# Designing an antibody Fv against DMP19

The target is a bacterial DNA mimic protein DMP19 C-terminal domain-containing protein.

Target sequence: MNPGDVVDLVMELESEVNNGGLHQFFYNSSGDSTSDTINALESIGATVFADILRRAASKFPGNMPPRDTMQRRALMQEKLPRADVFRDLDKEFLAYPEDLSGLIAAYKRQFPNVAFRAREEI

Starting Fv: VH: QVQLQESGPGLVKPSETLSLTCTVSGGSILTFPYSSGWIRQPPGKGLEWIGSIDHKRRISYNPSLKSRVTISVDTSKNQFSLKMNSMTAADTAVYYCARTSVFPPKKNGRRKVFVFAYWGQGTLVTVSS VL: QSALTQPPSVSGAPGQRVAISCTGSSANIGAGELVHWYQQLPRTAPKLLIYGNEDRLSGVPDRFSGSQSGTSASLVITGLQPEDEADYFCQSKDYDTQAYVFGTGTKVTVL

Computed backbone of the complex, before any changes:
């Protein structure tokens, strides 16, 4: 996975969780890349965030959400019908147990020749 | 600075379809992590969210309006549009387009806050025979 | 479907304190969804005032403050000024559906 994709996956996860929690992350197309997003978090050293997402993924049968968006949405409606199933994990994520922006910045510095996509800075 | 401007007819006949367009300037309509949406306000009343489109063209609708609302985007014109079928007198309102911005909260951890911070001036749509 | 409940009006003399309640439920504010506040002057679009329960947008005077507790939120205006006469709306989100929900609105009158 190239460094640009790593950063894009981490930032997409952060945006989705801040906007609508882990339920929104899985419901939207961002959830297609759950496994890659866990790996991206590990790659930047965000191991606590990776553990949070891994524990969220384990709520699905087979310990991972389906990659297919429509299959995953149907499964969520059947097995995880309420977003509050992720409430405690959302609280863990939104407490920001690691300096996520700092980890992203440090990761980018390892690849000075890569043109990272422009993003709004917070 | 991002600016939004609504355009479309001010008068619609009952049972007809409303068609409105929002033109965005000062930024691209499909920019991560922003969403753009439609919000209406009947005269003298509160605000009602109609629907939104995000940076990946994913669309969300107010469940109470979903059966008769369509939102679309034209990136070549930097515009997004609202169509609302089967208009009635109850749909008379000022229609706003709006776009979210993202702010870090100062005291409640590091949660980023998505909120409609950019609004058009609004356009009055009257449903009358 | 649901709207956040606000008092229709509140009033105060210049220099006084007014408070505007915003009552939700366990499905929105009580589920941890944030509350934002807008000021709407006559014949204008709403303007964001407070975001994320308590944070003022840049340029908003510190006499405006927001808070949240349980299923409700409050906007407080201290040192009330004539220019504060406006409609005020709270806004939150349904946790399960992600649908945005606005308050019924409060007209602040400066006596």

Every structure and binding outcome here is a computed prediction, and nothing has been measured.

## Step 1: H:33

The swap is P to E at position H:33, in CDR-H1. (H: and L: mark the antibody's heavy and light chains, each numbered sequentially; unprefixed residues are the target's.) The proline only grazes S15 and E120.

The modelled interface holds about level, so the starting design remains the running best. The pose shifts, and the glutamate rests on S15 and forms a salt bridge with R119. It also nears the like-charged E14, while H:Y34 loses a hydrogen bond to E120, so gains and costs may cancel.

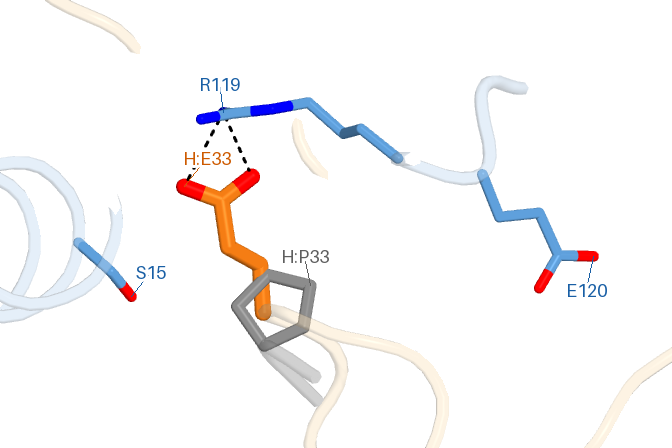
P to E at H:33 near S15, R119 and E120, with the old side chain gray, the new one orange and target residues blue. Throughout, dashed lines are the polar contacts of just the one model drawn; the description keeps to bonds found in a majority of the models.

## Step 2: H:114 and L:95

This step combines F to N at position H:114 with Y to Q at position L:95. The phenylalanine lies against N18 and N19; the tyrosine contacts A83 and D84 and hydrogen-bonds to the A83 backbone.

The modelled interface deteriorates, and the pair is dropped. No reliable pose emerges. Trading both rings for smaller amides may remove needed packing, but neither swap can be singled out.

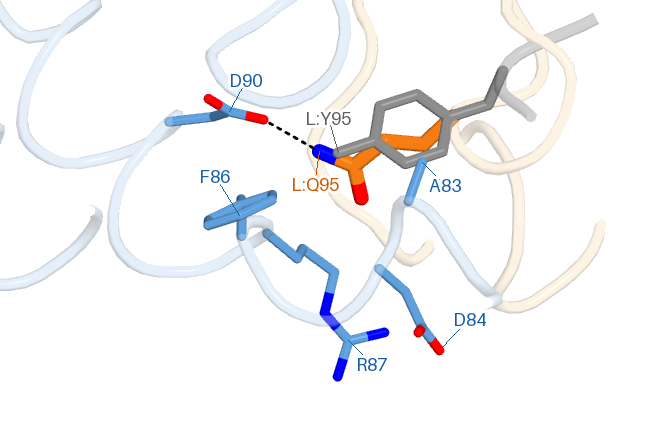
Y to Q at L:95, with A83, D84, F86, R87 and D90.

## Step 3: H:34, H:55 and H:102

The swaps are Y to N at position H:34, H to K at position H:55 and V to H at position H:102. H:Y34 packs and hydrogen-bonds with E120, H:H55 hydrogen-bonds to E12, and H:V102 brushes I122.

Together they make the modelled interface deteriorate, and none is kept. Lysine might seem a natural partner for E12, but the pose is too uncertain to show what any new side chain does.

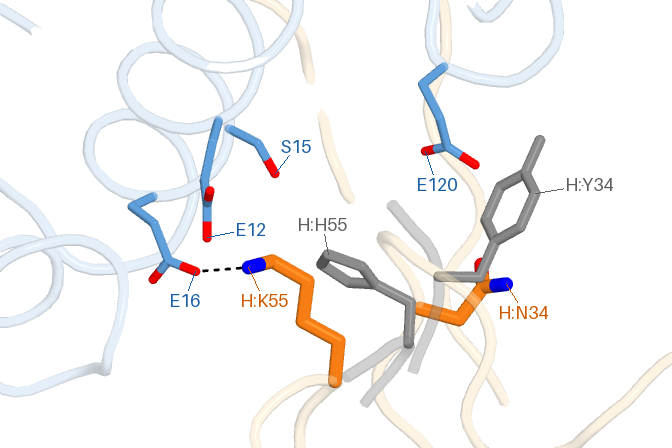
H to K at H:55 and Y to N at H:34, with E12, S15, E16 and E120.

## Step 4: H:32

The swap is F to Y at position H:32, whose ring nestles against M11, S15 and R119.

With this one added hydroxyl, the modelled interface deteriorates, and phenylalanine stays. There is no dependable pose to inspect. Possibly the site lacks room for the hydroxyl, or a partner to repay its loss of water.

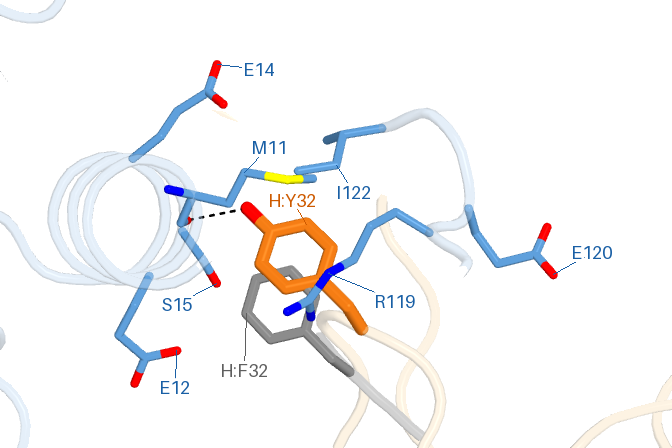
F to Y at H:32, with M11, E12, E14, S15, R119, E120 and I122.

## Step 5: H:34, H:110 and L:98

This step makes Y to L at position H:34, R to G at position H:110 and Q to F at position L:98. The tyrosine packs and hydrogen-bonds with E120, the arginine skims L94, and the glutamine sits against G20.

The modelled interface improves greatly, and this design becomes the running best. H:L34 still leans on E120, without the hydrogen bond, and H:G110 lightly touches L94 and Y96. L:F98 lies against H23, Q24 and Y27, a ring-rich patch that should suit an aromatic side chain. That packing plausibly contributes, though the credit belongs to the swaps as a group.

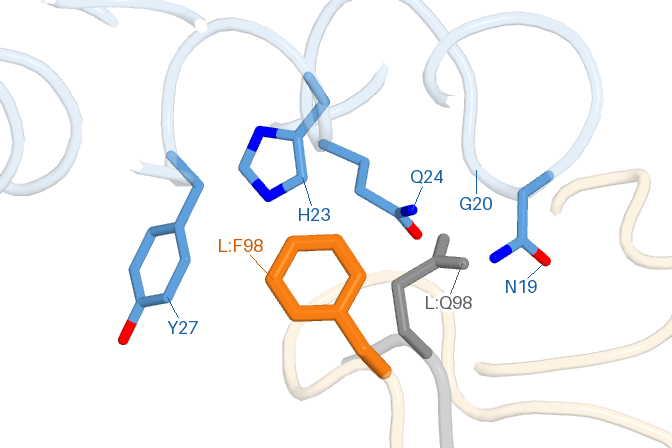
Q to F at L:98, with N19, G20, H23, Q24 and Y27.

## Step 6: L:32

The swap is G to V at position L:32, in CDR-L1, where glycine has no lasting contact with the target.

The modelled interface improves, and valine joins the running best. It fits against D90, K91 and L94, probably filling empty space beside the leucine and the lysine's hydrocarbon stem. CDR-H3 also resettles: H:N108 hydrogen-bonds to the L94 backbone, the H:G110 backbone bonds to Y96, and H:R111 packs against Y96. Meanwhile H:R111 and L:Y95 lose their bonds to the N18 and A83 backbones, respectively.

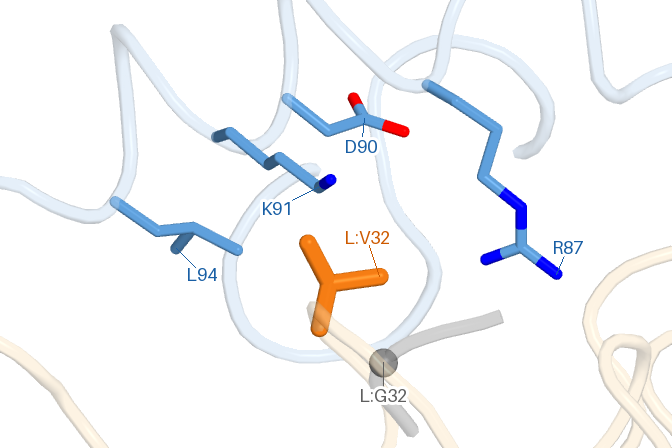
G to V at L:32, with R87, D90, K91 and L94 and the old binder overlaid on the new pose.

## Step 7: L:98

The swap is F to N at position L:98, where the ring covers H23, Q24 and Y27.

Here the modelled interface deteriorates, so the running best keeps phenylalanine. Asparagine hydrogen-bonds to Q24 but gives up the packing. L:Y95 and H:K112 gain hydrogen bonds, while the heavy chain loses contacts with E12, N18 and N19. The new polar contacts apparently fail to repay these losses.

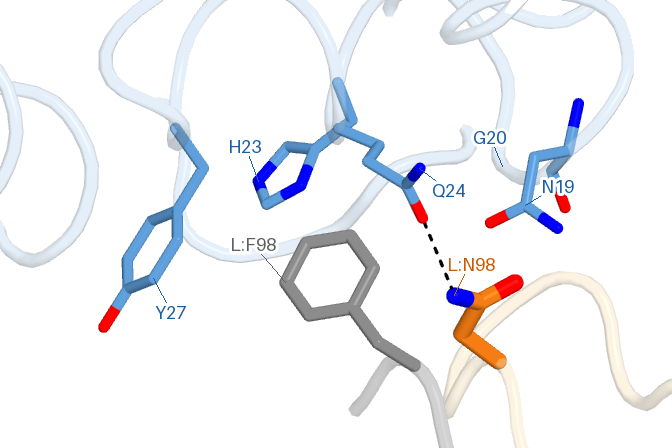
F to N at L:98, with N19, G20, H23, Q24 and Y27.

## Step 8: H:106, H:110 and L:98

The swaps are K to P at position H:106, G to R at position H:110 and F to R at position L:98. The lysine has no steady target partner, the glycine's backbone bonds to Y96, and the phenylalanine covers H23, Q24 and Y27.

The modelled interface deteriorates, and the running best stands. H:P106 stays clear of the target, while H:R110 adds contacts with Y96 and D99. L:R98 reaches Q24 and Y27 but misses H23, and the hydrogen bonds from H:N108 to L94 and L:K93 to N19 vanish. Poorer packing at L:98 or a proline-stiffened CDR-H3 could be responsible.

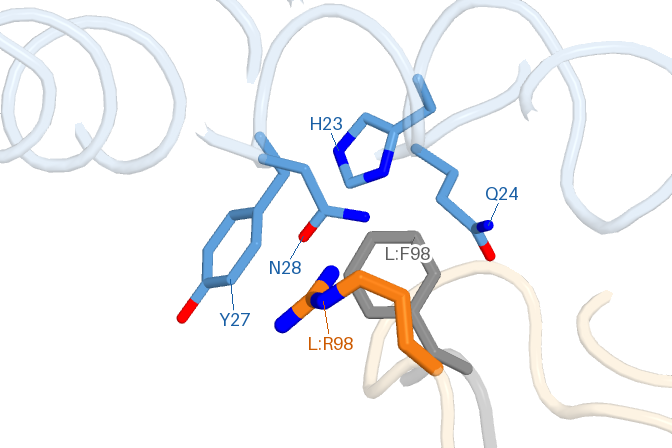
F to R at L:98, with H23, Q24, Y27 and N28.

## Step 9: H:103 and L:33

This step pairs F to L at position H:103 with E to Q at position L:33. The phenylalanine makes no persistent target contact; the glutamate forms a salt bridge with R87.

The modelled interface improves, and both swaps enter the running best. Neither new residue holds a steady target contact, so the salt bridge is gone. L:Y95 moves from packing against H23 and A83 to G21, L:D96 bonds to the A83 backbone, and H:D54 nears the like-charged E16. These contacts do not clearly explain the gain, which may come from loop shape.

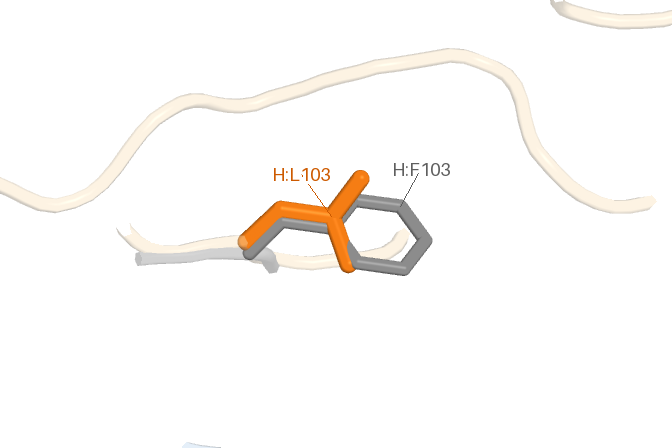
F to L at H:103, with no target residue near enough to draw.

## Step 10: H:108

The swap is N to D at position H:108, which hydrogen-bonds to the L94 backbone.

The modelled interface is essentially unchanged, and asparagine is retained. Aspartate, which cannot donate a hydrogen bond to a backbone carbonyl, loses the contact, and H:K112 stops packing against E14 and N18. The asparagine's bond seems to contribute little.

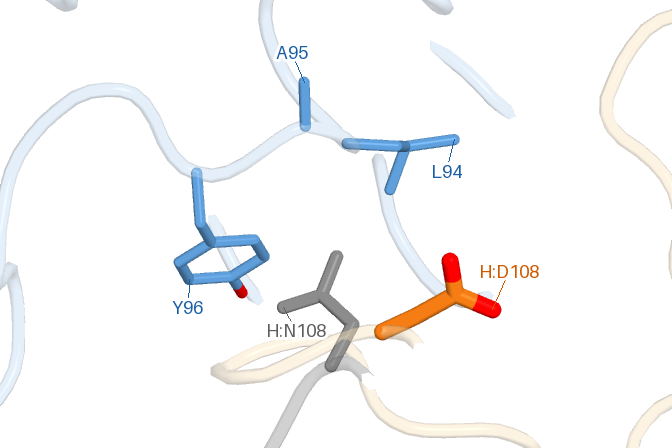
N to D at H:108, with L94, A95 and Y96.

## Step 11: H:32, H:114 and L:95

The swaps are F to H at position H:32, F to L at position H:114 and Y to Q at position L:95. H:F32 contacts M11, S15, R117 and R119, with a backbone-to-backbone hydrogen bond to E120. H:F114 rests on N18 and N19, and L:Y95 lies over G20 and G21, its backbone bonded to H23.

This combination makes the modelled interface deteriorate and is discarded. H:H32 retains only M11 and the backbone bond, and H:L114 merely grazes N19. L:Q95 keeps the H23 bond, touches A83 and hydrogen-bonds to D90 and the G20 backbone. As in step 7, added hydrogen bonds seem not to replace ring packing, though no swap is isolated.

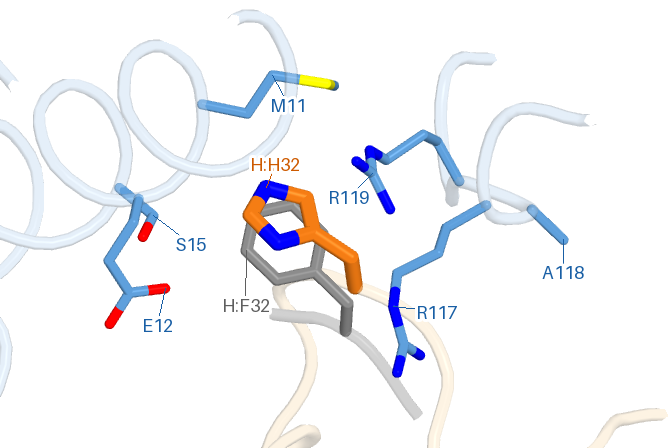
F to H at H:32, with M11, E12, S15, R117, A118 and R119.

## Step 12: L:26

The swap is S to A at position L:26, which just brushes R87.

Little changes in the modelled interface, and serine stays. Alanine brushes R87 in the same way, suggesting that the hydroxyl does no important work at this edge.

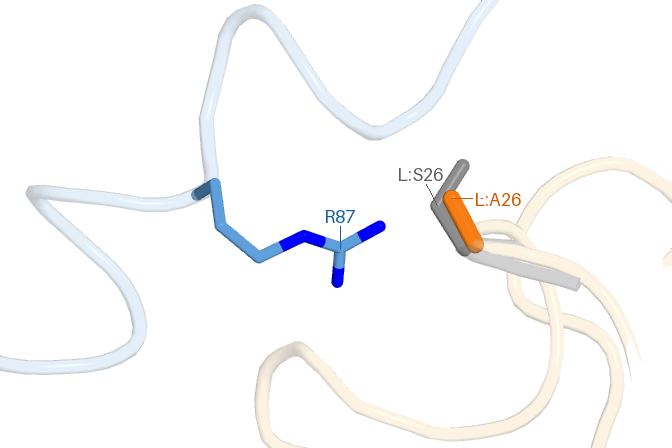
S to A at L:26, beside R87.

## Step 13: H:110

The swap is G to R at position H:110, this time alone. Glycine's backbone hydrogen-bonds to Y96.

The modelled interface neither improves nor deteriorates appreciably, so glycine remains. Arginine preserves that bond, adds another to the Y96 backbone and packs against Y96 and D99. Immobilizing a long side chain, or H:K56 drifting near the like-charged R117, may offset this. The result suggests that the other swaps mattered more in steps 5 and 8.

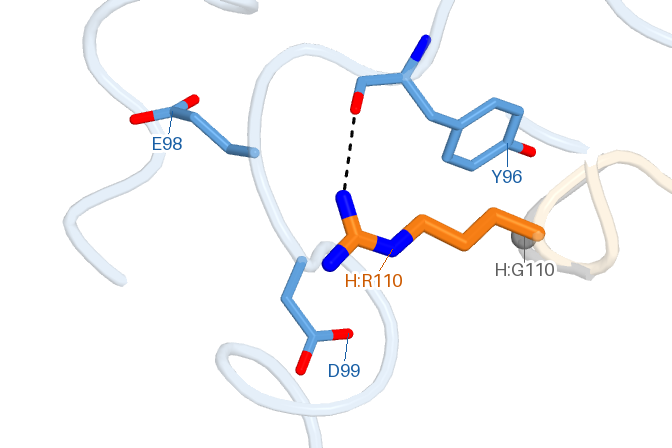
G to R at H:110, with Y96, E98 and D99.

## Step 14: H:58, H:102 and L:32

This step makes R to D at position H:58, V to A at position H:102 and V to I at position L:32. The arginine forms salt bridges with E12 and E16, touches N28 and hydrogen-bonds to S29. H:V102 skims I122, and L:V32 fits against D90, K91 and L94.

The modelled interface comes out about even, leaving the running best in place. H:A102 and L:I32 keep their predecessors' contacts. H:D58 loses the salt bridges and sits near the like-charged E16, but engages S29 more closely. H:K56 also bonds to S29, and H:F32 and H:H55 pack against E12, which may compensate for the charge reversal.

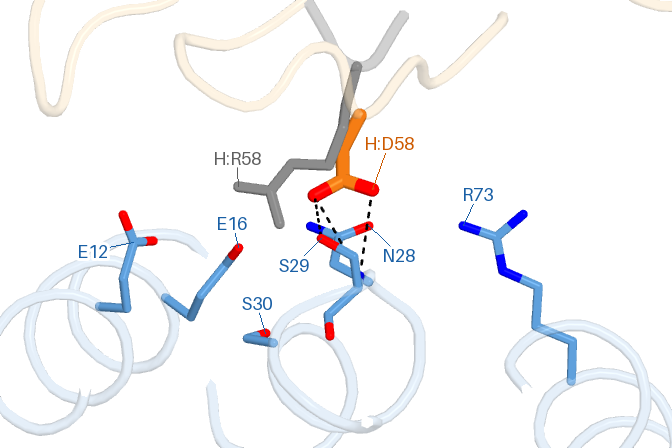
R to D at H:58, with E12, E16, N28, S29, S30 and R73.

## Step 15: H:55

The swap is H to N at position H:55, which hydrogen-bonds to E12.

Again the modelled interface holds steady, and histidine is kept. Asparagine finds no lasting partner, but neighboring H:K56 forms a salt bridge with E12, probably standing in for the lost bond.

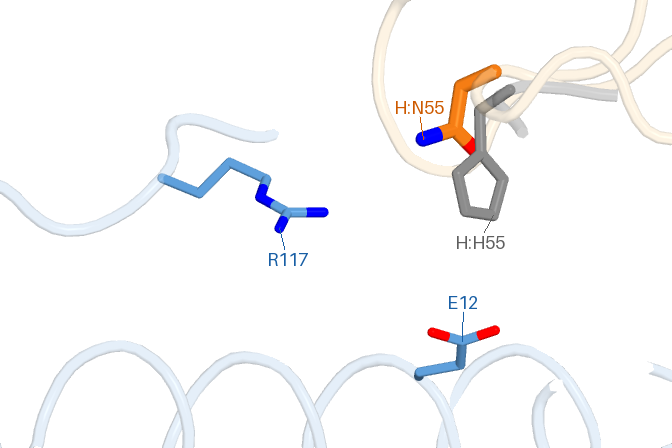
H to N at H:55, with E12 and R117.

## Step 16: H:32, H:110 and H:111

The swaps are F to W at position H:32, G to P at position H:110 and R to P at position H:111. H:F32 contacts M11, S15, R117, R119 and the E120 backbone. The glycine's backbone bonds to Y96, and the arginine lies along L94 and Y96.

The modelled interface deteriorates, and all are set aside. H:W32 loses S15 and R117 despite its larger ring. H:P110, lacking a backbone NH, packs against Y96 without the hydrogen bond, and H:P111 scarcely reaches Y96. A poorly fitting ring, a constrained loop or both could be the cause.

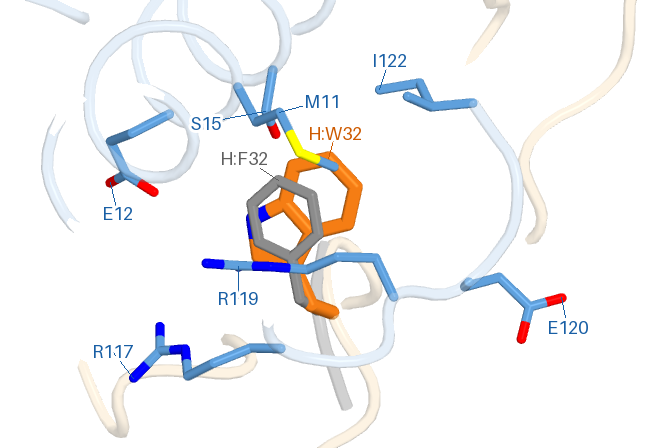
F to W at H:32, with M11, E12, S15, R117, R119, E120 and I122.

## Step 17: H:110, L:31 and L:98

This step combines G to R at position H:110, A to D at position L:31 and F to G at position L:98. H:G110 bonds to Y96 through its backbone, L:A31 grazes K91, and L:F98 covers H23, Q24 and Y27.

Overall the modelled interface is little changed, and the running best stands. L:G98 has no steady target contact, but L:D31 forms a salt bridge with K91, H:R110 engages Y96 and D99, and H:N108 bonds to the A95 backbone. These gains may balance the missing ring, which is therefore not indispensable.

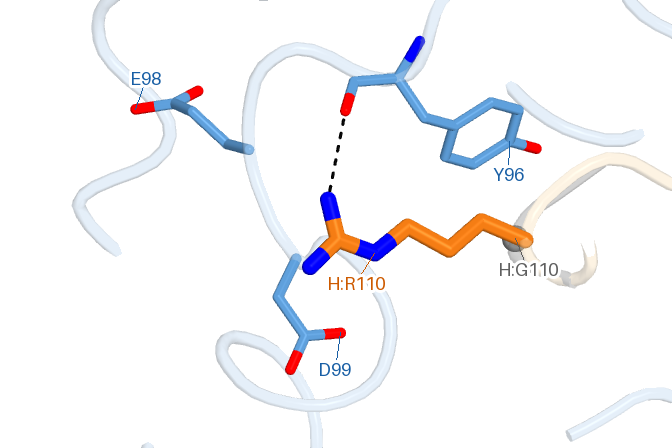
G to R at H:110, with Y96, E98 and D99.

## The best design

The overall best is the design from step 9. It carries H:L34, H:G110 and L:F98 from step 5, L:V32 from step 6, and H:L103 and L:Q33 from step 9. Its modelled interface is confidently predicted and greatly improved over the start.

Sequence: VH: QVQLQESGPGLVKPSETLSLTCTVSGGSILTFPLSSGWIRQPPGKGLEWIGSIDHKRRISYNPSLKSRVTISVDTSKNQFSLKMNSMTAADTAVYYCARTSVLPPKKNGGRKVFVFAYWGQGTLVTVSS VL: QSALTQPPSVSGAPGQRVAISCTGSSANIGAVQLVHWYQQLPRTAPKLLIYGNEDRLSGVPDRFSGSQSGTSASLVITGLQPEDEADYFCQSKDYDTFAYVFGTGTKVTVL

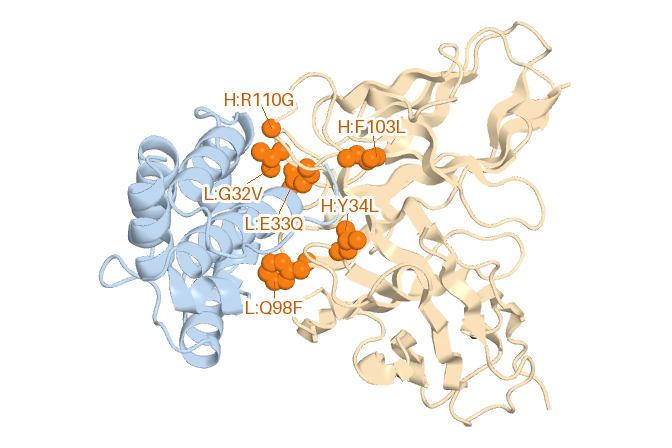
The whole complex, with the target pale blue, the binder pale orange and side chains that differ from the start as orange spheres.

## What this target wants

The predictions favor well-fitted nonpolar side chains. At H:32, against M11, S15, R117 and R119, they prefer phenylalanine: tyrosine fares worse alone, as do combinations containing histidine or tryptophan. At L:32, beside D90, K91 and L94, valine beats glycine, and isoleucine appears tolerated. Phenylalanine at L:98 suits H23, Q24 and Y27, although gains elsewhere may offset its removal. The rings of H:F114 over N18 and N19 and L:Y95 over G20 and G21 also look worth keeping, though they are only ever replaced together.

The polar contacts look more negotiable. H:H55 and H:R58 serve the acidic E12 and E16, and H:N108 and H:G110 bond to L94 and Y96, yet each can be replaced in some design at little predicted cost. The predictions advise against trading ring packing for hydrogen bonds or choosing swaps by charge pairing alone, and they suggest caution with new prolines in CDR-H3, which appear only in combinations that fare worse.